# Side-chain edits in a minibinder against enoyl-(acyl carrier protein) reductase

The target, from a bacterial enoyl-(acyl carrier protein) reductase, has the sequence: MTEISYIETACKHAVEGITKSAALEAASSGVRVNAVAPGPTDTGMLDRFTGSAERKAGLAAQVPLGRVGRPDEVARAIVFVASDAASFISGQIISVDGAKSAG

The starting design is an 85-residue minibinder: QHFRLPGRGWHIIFRPDRDDSGPPDIIIVKLYSDYARENERRSLEVARAFLREARRQGFSLRRIRSIEIFNDDGRLFRRMTDFAQ

Predicted starting complex, target first:
């Protein structure tokens, strides 16, 4: 395991802790705190590179749903979490990654 | 308490509103990977998609205080405010 991999793992855990701690602190004020964690996502940058099909296929192979996500799929999750439809959801990290993080 | 958001993914953090009379404000924060320039553009695309989807669903953009995008080293790359309809 490289030093970069240790840092990435520690940063992910720190974000989860910050989300939960902030949610606990803000709860008495009626304020909710959540995180949305996207997996590989098909952006305009990928479309501009000549090798983008090969790179996208490699990323898709890592995703159990068999494809990279779209920005609008992440965006819809963010809107839902921010909306009153999610009024009892706080302190959560919501992965939008085609089950990539479930394994 | 200052939110330092290292690592990957979108992190939605509601920060206290300085005006207590309205509904809770929403601050949407994104932290990015080692590819700061490419991921910054990806964050902007997702942020714009979020604003489009929020408008399409009738979610009030006035509830969004700011969208803050950080690079992987914890530096603020972009703060988006004053969202046009």
């Amino acid at each position: 395991m490289t030093e970069i991999s240790y840092i990435e793992t520690a940063c992910k855990h720190a974000v989860e802790g910050i989300t939960k701690s902030a949610a606990l602190e803000a709860a008495s004020s009626g304020v909710r705190v959540n995180a949305v964690a996207p997996g590989p996502t098909d952006t305009g940058m990928l479309d501009r590179f000549t090798g983008s099909a090969e790179r996208k296929a490699g990323l898709a192979a890592q995703v159990p749903l068999g494809r990279v996500g779209r920005p609008d799929e992440v965006a819809r999750a963010i809107v839902f979490v921010a909306s009153d439809a999610a009024s009892f959801i706080s302190g959560q990290i919501i992965s939008v990654d085609g089950a990539k993080s479930a394994g | 308490q200052h939110f330092r958001l290292p690592g990957r993914g979108w992190h939605i953090i509601f920060r206290p509103d300085r005006d207590d009379s309205g509904p809770p404000d929403i601050i949407i924060v994104k932290l990015y990977s080692d590819y700061a320039r490419e991921n910054e553009r990806r964050s902007l695309e997702v942020a714009r998609a979020f604003l489009r989807e929020a408008r399409r669903q009738g979610f009030s953009l006035r509830r969004i205080r700011s969208i803050e995008i950080f690079n992987d080293d914890g530096r603020l790359f972009r703060r988006m405010t004053d969202f046009a309809q």

The site spans a target strand running from V33 to P38, a helical face bearing V15, I18 and A22, and another bearing P71, A75, I78 and A82. Around this largely nonpolar surface lie the target's T41 to G44 loop and charged residues such as E8, R32, R55 and R76. Initially the binder pairs its first strand with the target strand and lays its helix across target P71 to V79. All structures and binding effects described here come from prediction rather than measurement.

1. The design with K30S and R37E is predicted to outperform the starting design. Binder K30, on the second strand, only grazes target P38, whereas S30 rests against V15 and forms a backbone hydrogen bond with V36. The pose shifts: binder W10 gives up its pairing with target V36, and binder D25 gains a salt bridge to target R32. Helix position 37 makes no lasting contact in either form. The smaller serine may let the second strand approach, although neither edit is tested alone. Both are carried forward in the current lead.

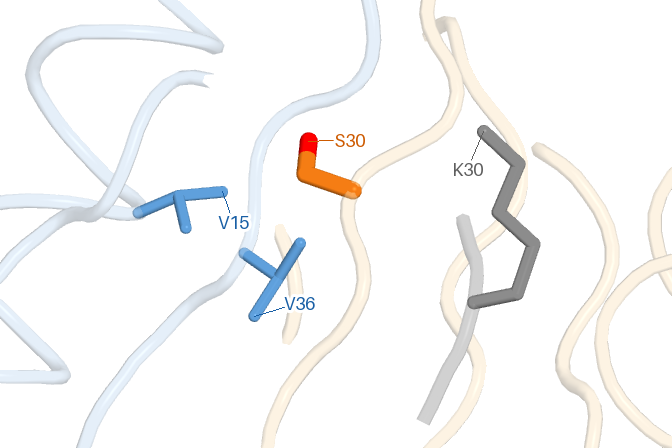
K30S beside target V15 and V36, with the old binder laid onto the new pose, the old side chain gray, the new one orange and target residues blue. These views use one predicted model apiece and draw its polar contacts as dashes; the description keeps to bonds found in a majority of the models.

2. The binder with L31F and E53L should bind far more avidly than the current lead. Strand position 31 still meets target P38, now with an aromatic ring, a shape well suited to lying against proline. In the binder helix, L53 keeps the glutamate's contacts with target A75 and R76 but not V79. Binder V-shaped or flat packing aside, new contacts also form between binder P16 and target A82, and binder I27 and target I78, while binder R18 hydrogen-bonds to the backbone of target S29. Better nonpolar packing is a plausible cause, but the credit cannot be divided. Both edits are kept.

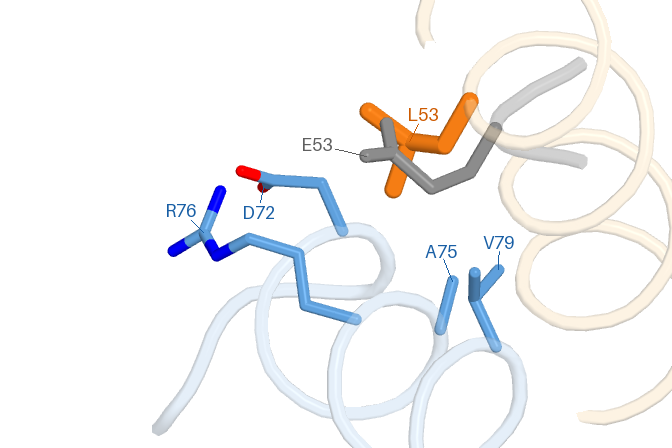
E53L with target D72, A75, R76 and V79.

3. Once P16V, D20R and Y32F are made, the modelled interaction is strengthened. Binder position 16 still touches target A82, loop position 20 still has no stable partner, and F32 lies against target E8, C11 and K12 as the tyrosine did. Valine may suit the first strand better than proline, but the unchanged contacts do not explain the gain. All three edits join the current lead.

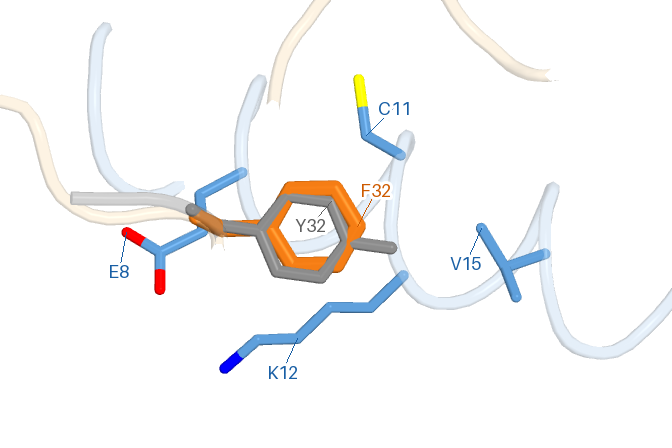
Y32F with target E8, C11, K12 and V15.

4. The sequence containing F14I and I28Y is predicted to bind more loosely. Binder I28 pairs its backbone with target N34 and V36 and touches A35, whereas Y28 holds no lasting contact. The pose shifts, and binder I14 pairs with target N34 and adds V36, V81 and A82 to the I78 contact that F14 made. A bulky tyrosine may dislodge the second strand at a cost the new contacts do not repay. Neither edit is kept.

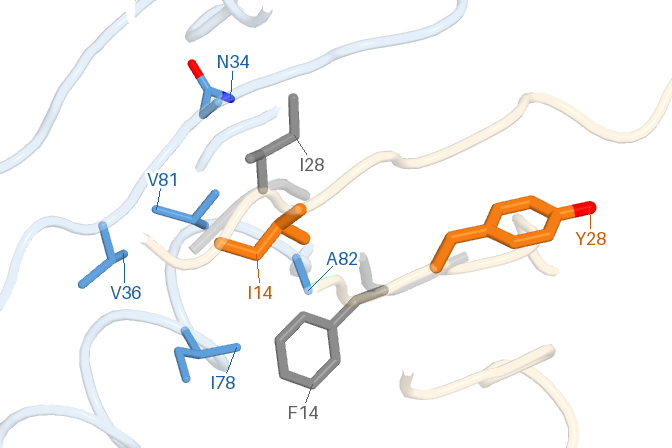
F14I and I28Y with target N34, V36, I78, V81 and A82, the old binder laid onto the new pose.

5. Predicted affinity after F31T and A49S is reduced. Threonine loses the contact that binder F31 makes with target P38, while serine, like alanine, stays against target P71. Binder R42 and E45 also lose contact with target T41 and T43, respectively. Removing the ring is a likely cause, though a hydroxyl beside the nonpolar P71 may contribute. The current lead stands.

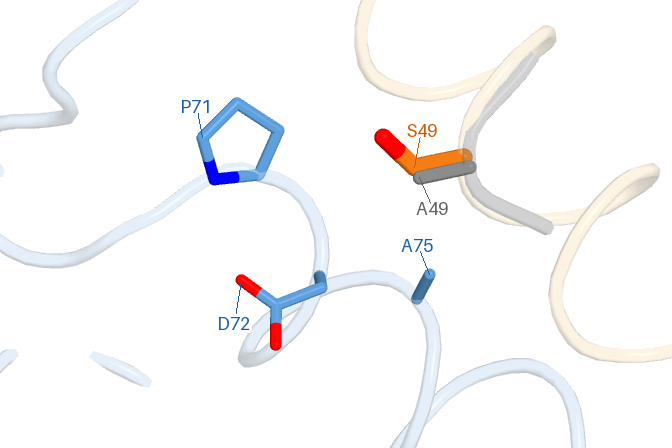
A49S with target P71, D72 and A75.

6. The combination of I26K, R41L and L53K is computed to fall far behind the current lead. The variant cannot be placed reliably, so only the old contacts are informative. Binder I26 pairs with target R32 and N34 and lies against V33, binder R41 meets target T43 and M45, and binder L53 covers target D72, A75 and R76. Lysine may be unwelcome beside the nonpolar V33 or the positive R76, but no single edit can be blamed. All are discarded.

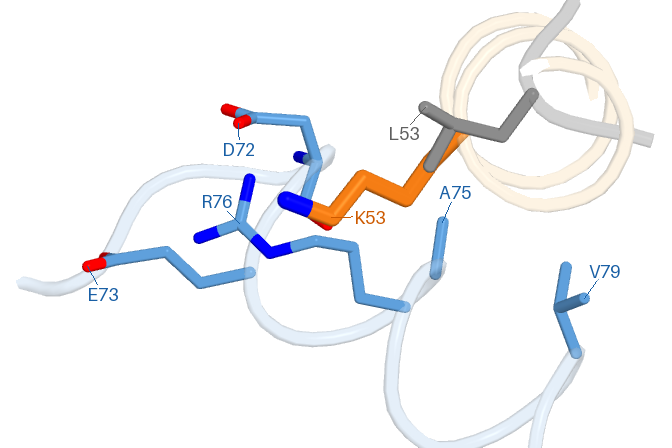
L53K with target D72, E73, A75, R76 and V79, the variant laid onto the earlier design's pose.

7. The binder with E37L and E45L should bind about as avidly as the current lead. In its helix, L37 loses the glutamate's contact with target M45, while L45 meets target T43 and P71 just as E45 does. Neither negative charge appears essential, and the added nonpolar surface finds no new partner. The glutamates stay.

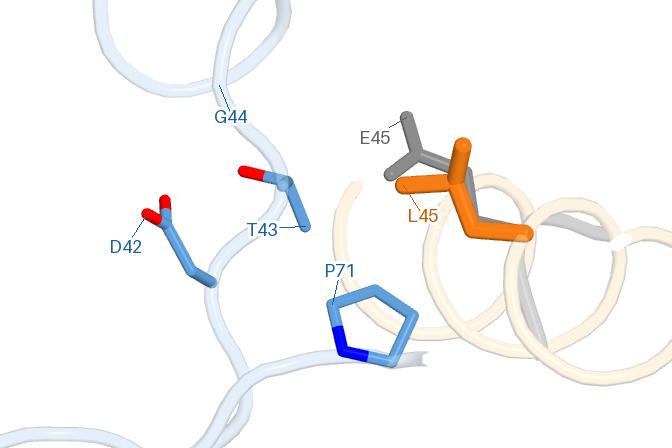
E45L with target D42, T43, G44 and P71.

8. With Y35F and R42A in place, the predicted interaction is essentially preserved. Binder loop residue 35 leans on target R55 with or without its hydroxyl. Binder R42 hydrogen-bonds to the backbone of target T41 and lies along T41 and T43, whereas alanine merely brushes T43. The arginine's contacts therefore seem to add little, perhaps because water can replace an exposed hydrogen bond. The edits are not adopted.

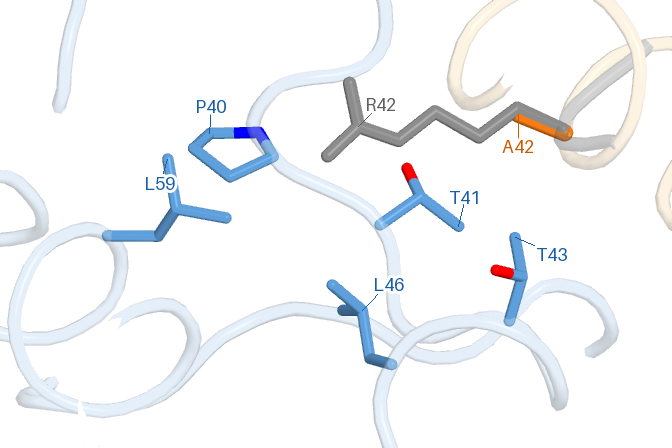
R42A with target P40, T41, T43, L46 and L59.

9. The sequence carrying P24M and F31M is expected to bind less tightly. Binder loop position 24 remains at the fringe of target V31, now also skimming R32. Binder M31 still reaches target P38, but a flexible chain may fit the proline less well than a flat ring. Binder D25 also loses its hydrogen bond to the backbone of target R32, possibly because the neighbouring P24 steadied it. Both edits are dropped.

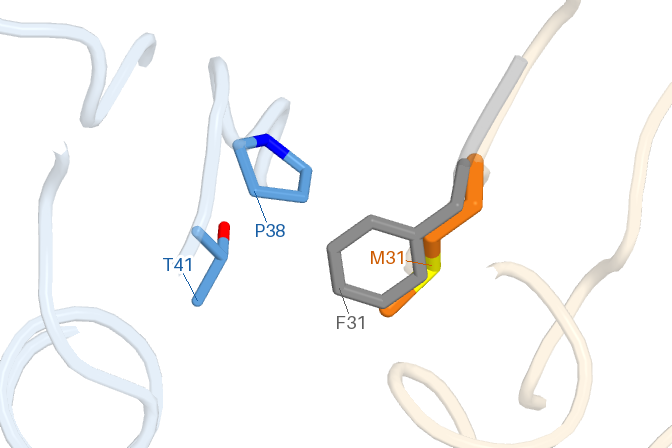
F31M with target P38 and T41.

10. After F14Y, D25W and Y35E, computed affinity falls. Binder Y14 retains the contact with target I78. Binder W25 spreads over target V31, R32 and A82 and bonds to the G30 backbone, but cannot reproduce the aspartate's salt bridge with R32. Binder E35 leaves target R55, and the bridge from binder E38 to that arginine also disappears. The lost charge pairs may outweigh the extra packing, and the current lead is retained.

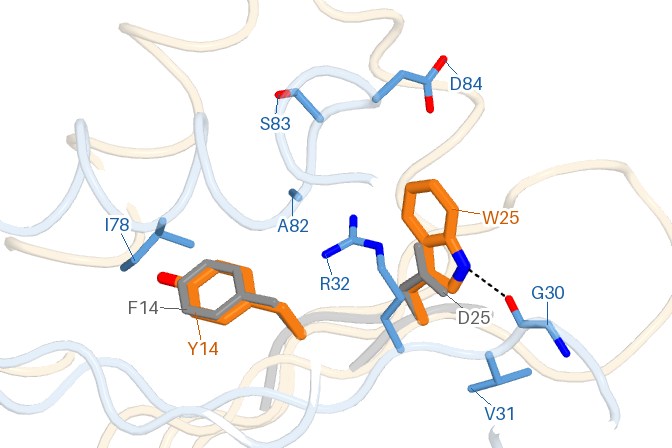
D25W and F14Y with target G30, V31, R32, I78, A82, S83 and D84.

11. The set D25S, I28M and E45H is predicted to underperform the current lead. Binder M28 preserves the backbone pairing with target N34 and V36 while trading contact with A35 for V15, and binder H45 stays on target T43 and P71. Binder S25 hydrogen-bonds to target R32 but gives up the salt bridge. That loss is a reasonable suspect, though it is not isolated. None of the edits is kept.

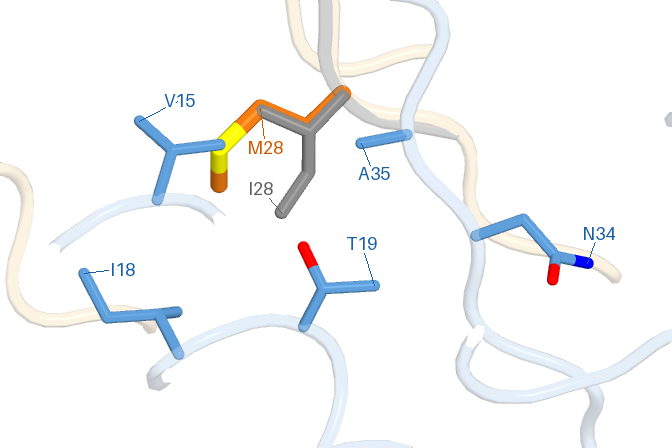
I28M with target V15, I18, T19, N34 and A35.

12. A binder bearing F3L and Y35F should hold the target about as well as the current lead. Binder F3, in a loop, sits against target I18 and A22, which the smaller leucine scarcely reaches. Binder F35 keeps the tyrosine's contact with target R55. Close packing at position 3 thus appears to contribute little, and the current lead is unchanged.

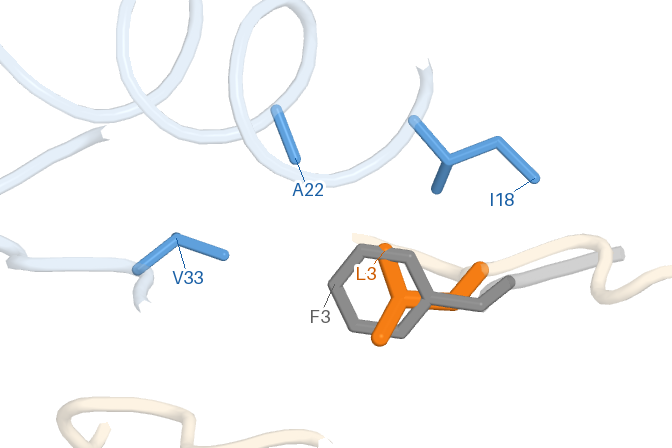
F3L with target I18, A22 and V33.

13. Once F31Y, E37Q and Q57H are introduced, the modelled interaction remains much as it was. Binder Y31 keeps a ring on target P38 and adds a hydrogen bond to T41. In the binder helix, Q37 draws back from target M45, and H57 loses a marginal contact with target V79. The result fits the idea that the ring is what matters at position 31, with no evident benefit from the hydroxyl. These edits are set aside.

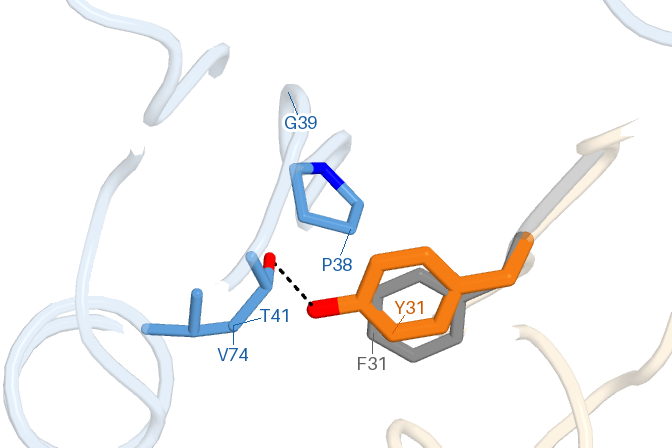
F31Y with target P38, G39, T41 and V74.

14. The sequence containing H11F and R18W is predicted to bind far more loosely, and no dependable bound arrangement emerges. In the current lead, H11 on the first strand only skims target V15, while loop residue R18 hydrogen-bonds to the backbone of target S29 and G30. Tryptophan may fail to replace those bonds, or either new ring may crowd the interface. Without a reliable pose these remain conjectures. Neither edit is retained.

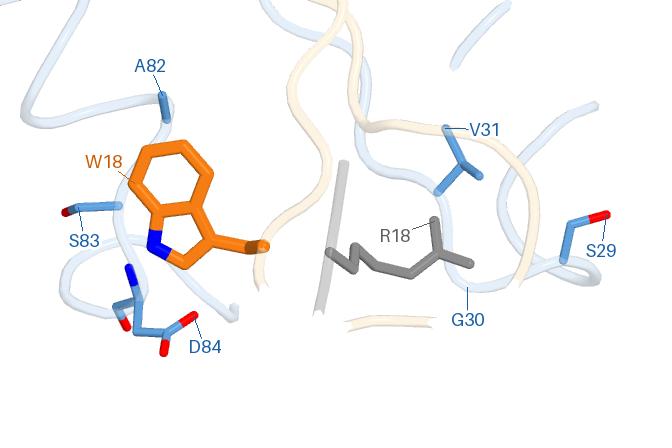
R18W with target S29, G30, V31, A82, S83 and D84.

15. Expected affinity after Y35R and L53Q is about unchanged. Binder R35 stays against target R55 despite their like charges. Binder Q53 keeps target A75 and R76 but releases D72, which now touches binder A49 and forms a salt bridge with binder R52. These gains may offset any cost, or both positions may simply be tolerant. The current lead stays.

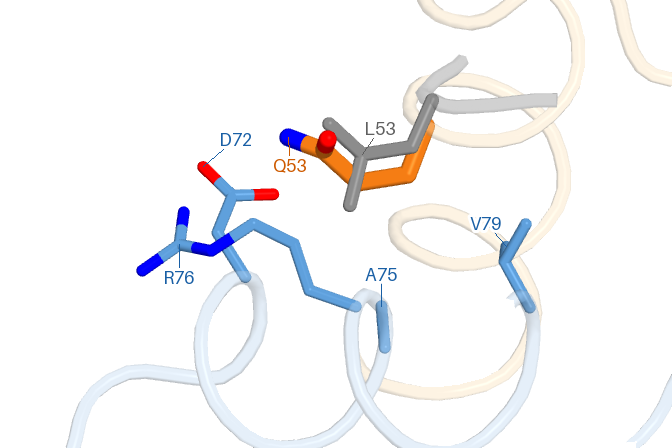
L53Q with target D72, A75, R76 and V79.

16. The pair V29P and F50I is computed to perform far worse than the current lead, leaving no trustworthy pose. Beforehand, binder V29 contacts target P38 and I78 from the second strand, and binder F50 covers target I78 and V79 from the helix. Proline lacks an amide hydrogen and restricts the backbone, so it could distort the strand, while isoleucine could leave a gap where the ring sat. Either might account for the loss, and both are rejected.

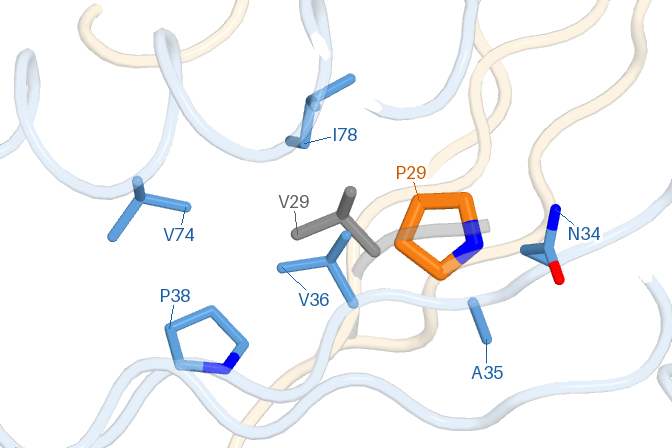
V29P with target N34, A35, V36, P38, V74 and I78.

17. The binder with P24F, D34N and E37R should bind less avidly than the current lead. Binder N34 keeps the contact with target I4 and removes a like-charge approach to E8, which would ordinarily help. Binder F24 remains marginal, skimming target V31 and R32, and binder R37 loosens the contact with target M45. The contacts offer no clear explanation, although P24 is replaced here as in round 9. The edits are not carried forward.

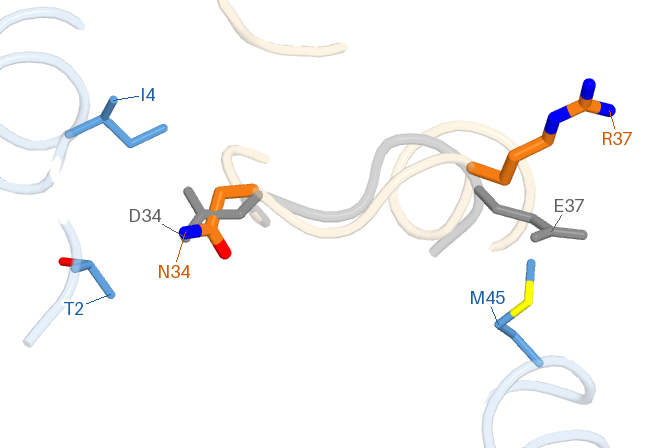
D34N and E37R with target T2, I4 and M45.

18. Once D25S and D82N are made, the predicted interaction is undermined. Binder loop position 82 has no stable target contact before or after. At binder position 25, serine offers target R32 a hydrogen bond in place of the aspartate's salt bridge, packing and bond to the backbone. Together with rounds 10 and 11, this suggests that the charge pair matters, though an indirect effect of D82N is not excluded. Both aspartates stay.

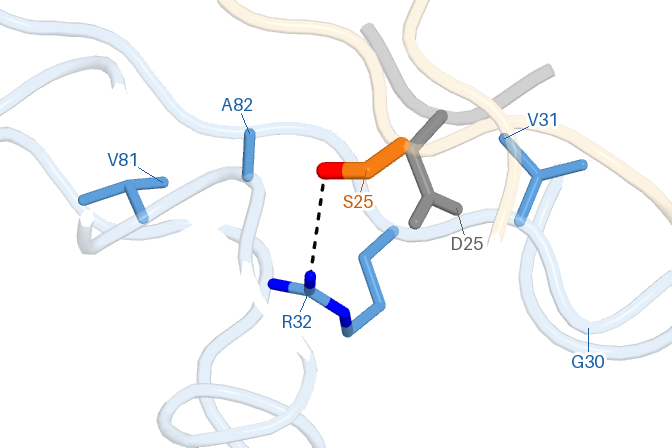
D25S with target G30, V31, R32, V81 and A82.

19. The sequence with R42A and L53Q is predicted to bind about as tightly as the current lead. Binder A42 again gives up target T41 and scarcely reaches T43. Binder Q53 keeps target A75 and R76, while binder A49 and R52 take over target D72. This repeats the tolerance seen in rounds 8 and 15, and neither edit is adopted.

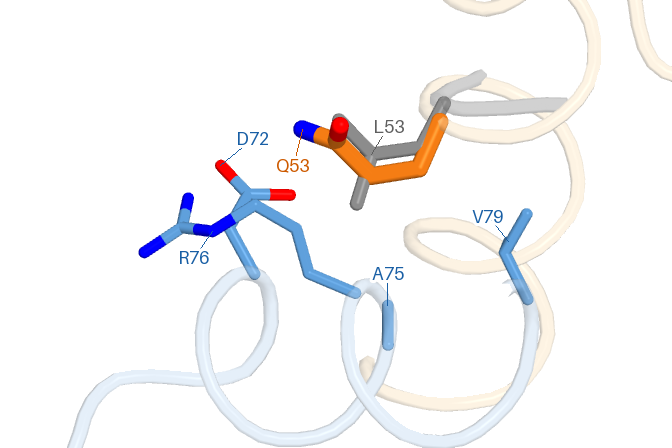
L53Q beside target D72, A75, R76 and V79.

The best design overall is the one from round 3, which carries P16V, D20R, K30S, L31F, Y32F, R37E and E53L and is predicted to bind far better than the start, with a confidently modelled interface: QHFRLPGRGWHIIFRVDRDRSGPPDIIIVSFFSDYAEENERRSLEVARAFLRLARRQGFSLRRIRSIEIFNDDGRLFRRMTDFAQ

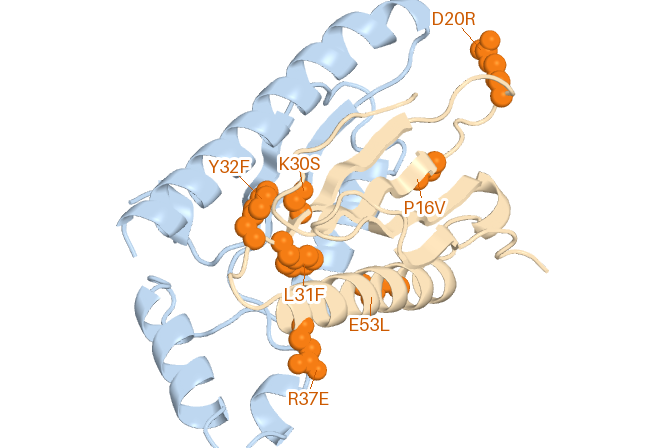
The whole final complex, with the target pale blue, the binder pale orange and side chains that differ from the start as orange spheres.

The predictions favor a binder whose second strand pairs with the backbone of target R32, N34 and V36. In the best design, binder I26 and I28 make that pairing, while binder I27, V29 and F50 supply nonpolar side chains around target I78. The strand appears to need an aspartate at position 25, facing target R32, and an aromatic ring, phenylalanine or tyrosine, at position 31 over target P38. An uncharged leucine or glutamine suits binder position 53, against target A75 and R76, and binder R18 and P24 seem worth preserving. Binder positions 3, 42 and 45 tolerate some change, as does position 35 when it holds phenylalanine or arginine.

The predictions disfavor designs that put lysine at binder position 26, tyrosine at 28 or proline at 29, remove the charge at 25 or the ring at 31, or place large aromatic residues at 11 and 18 together. Because every round combines edits, these assignments are inferences, best supported at positions 25 and 31, where several variants agree.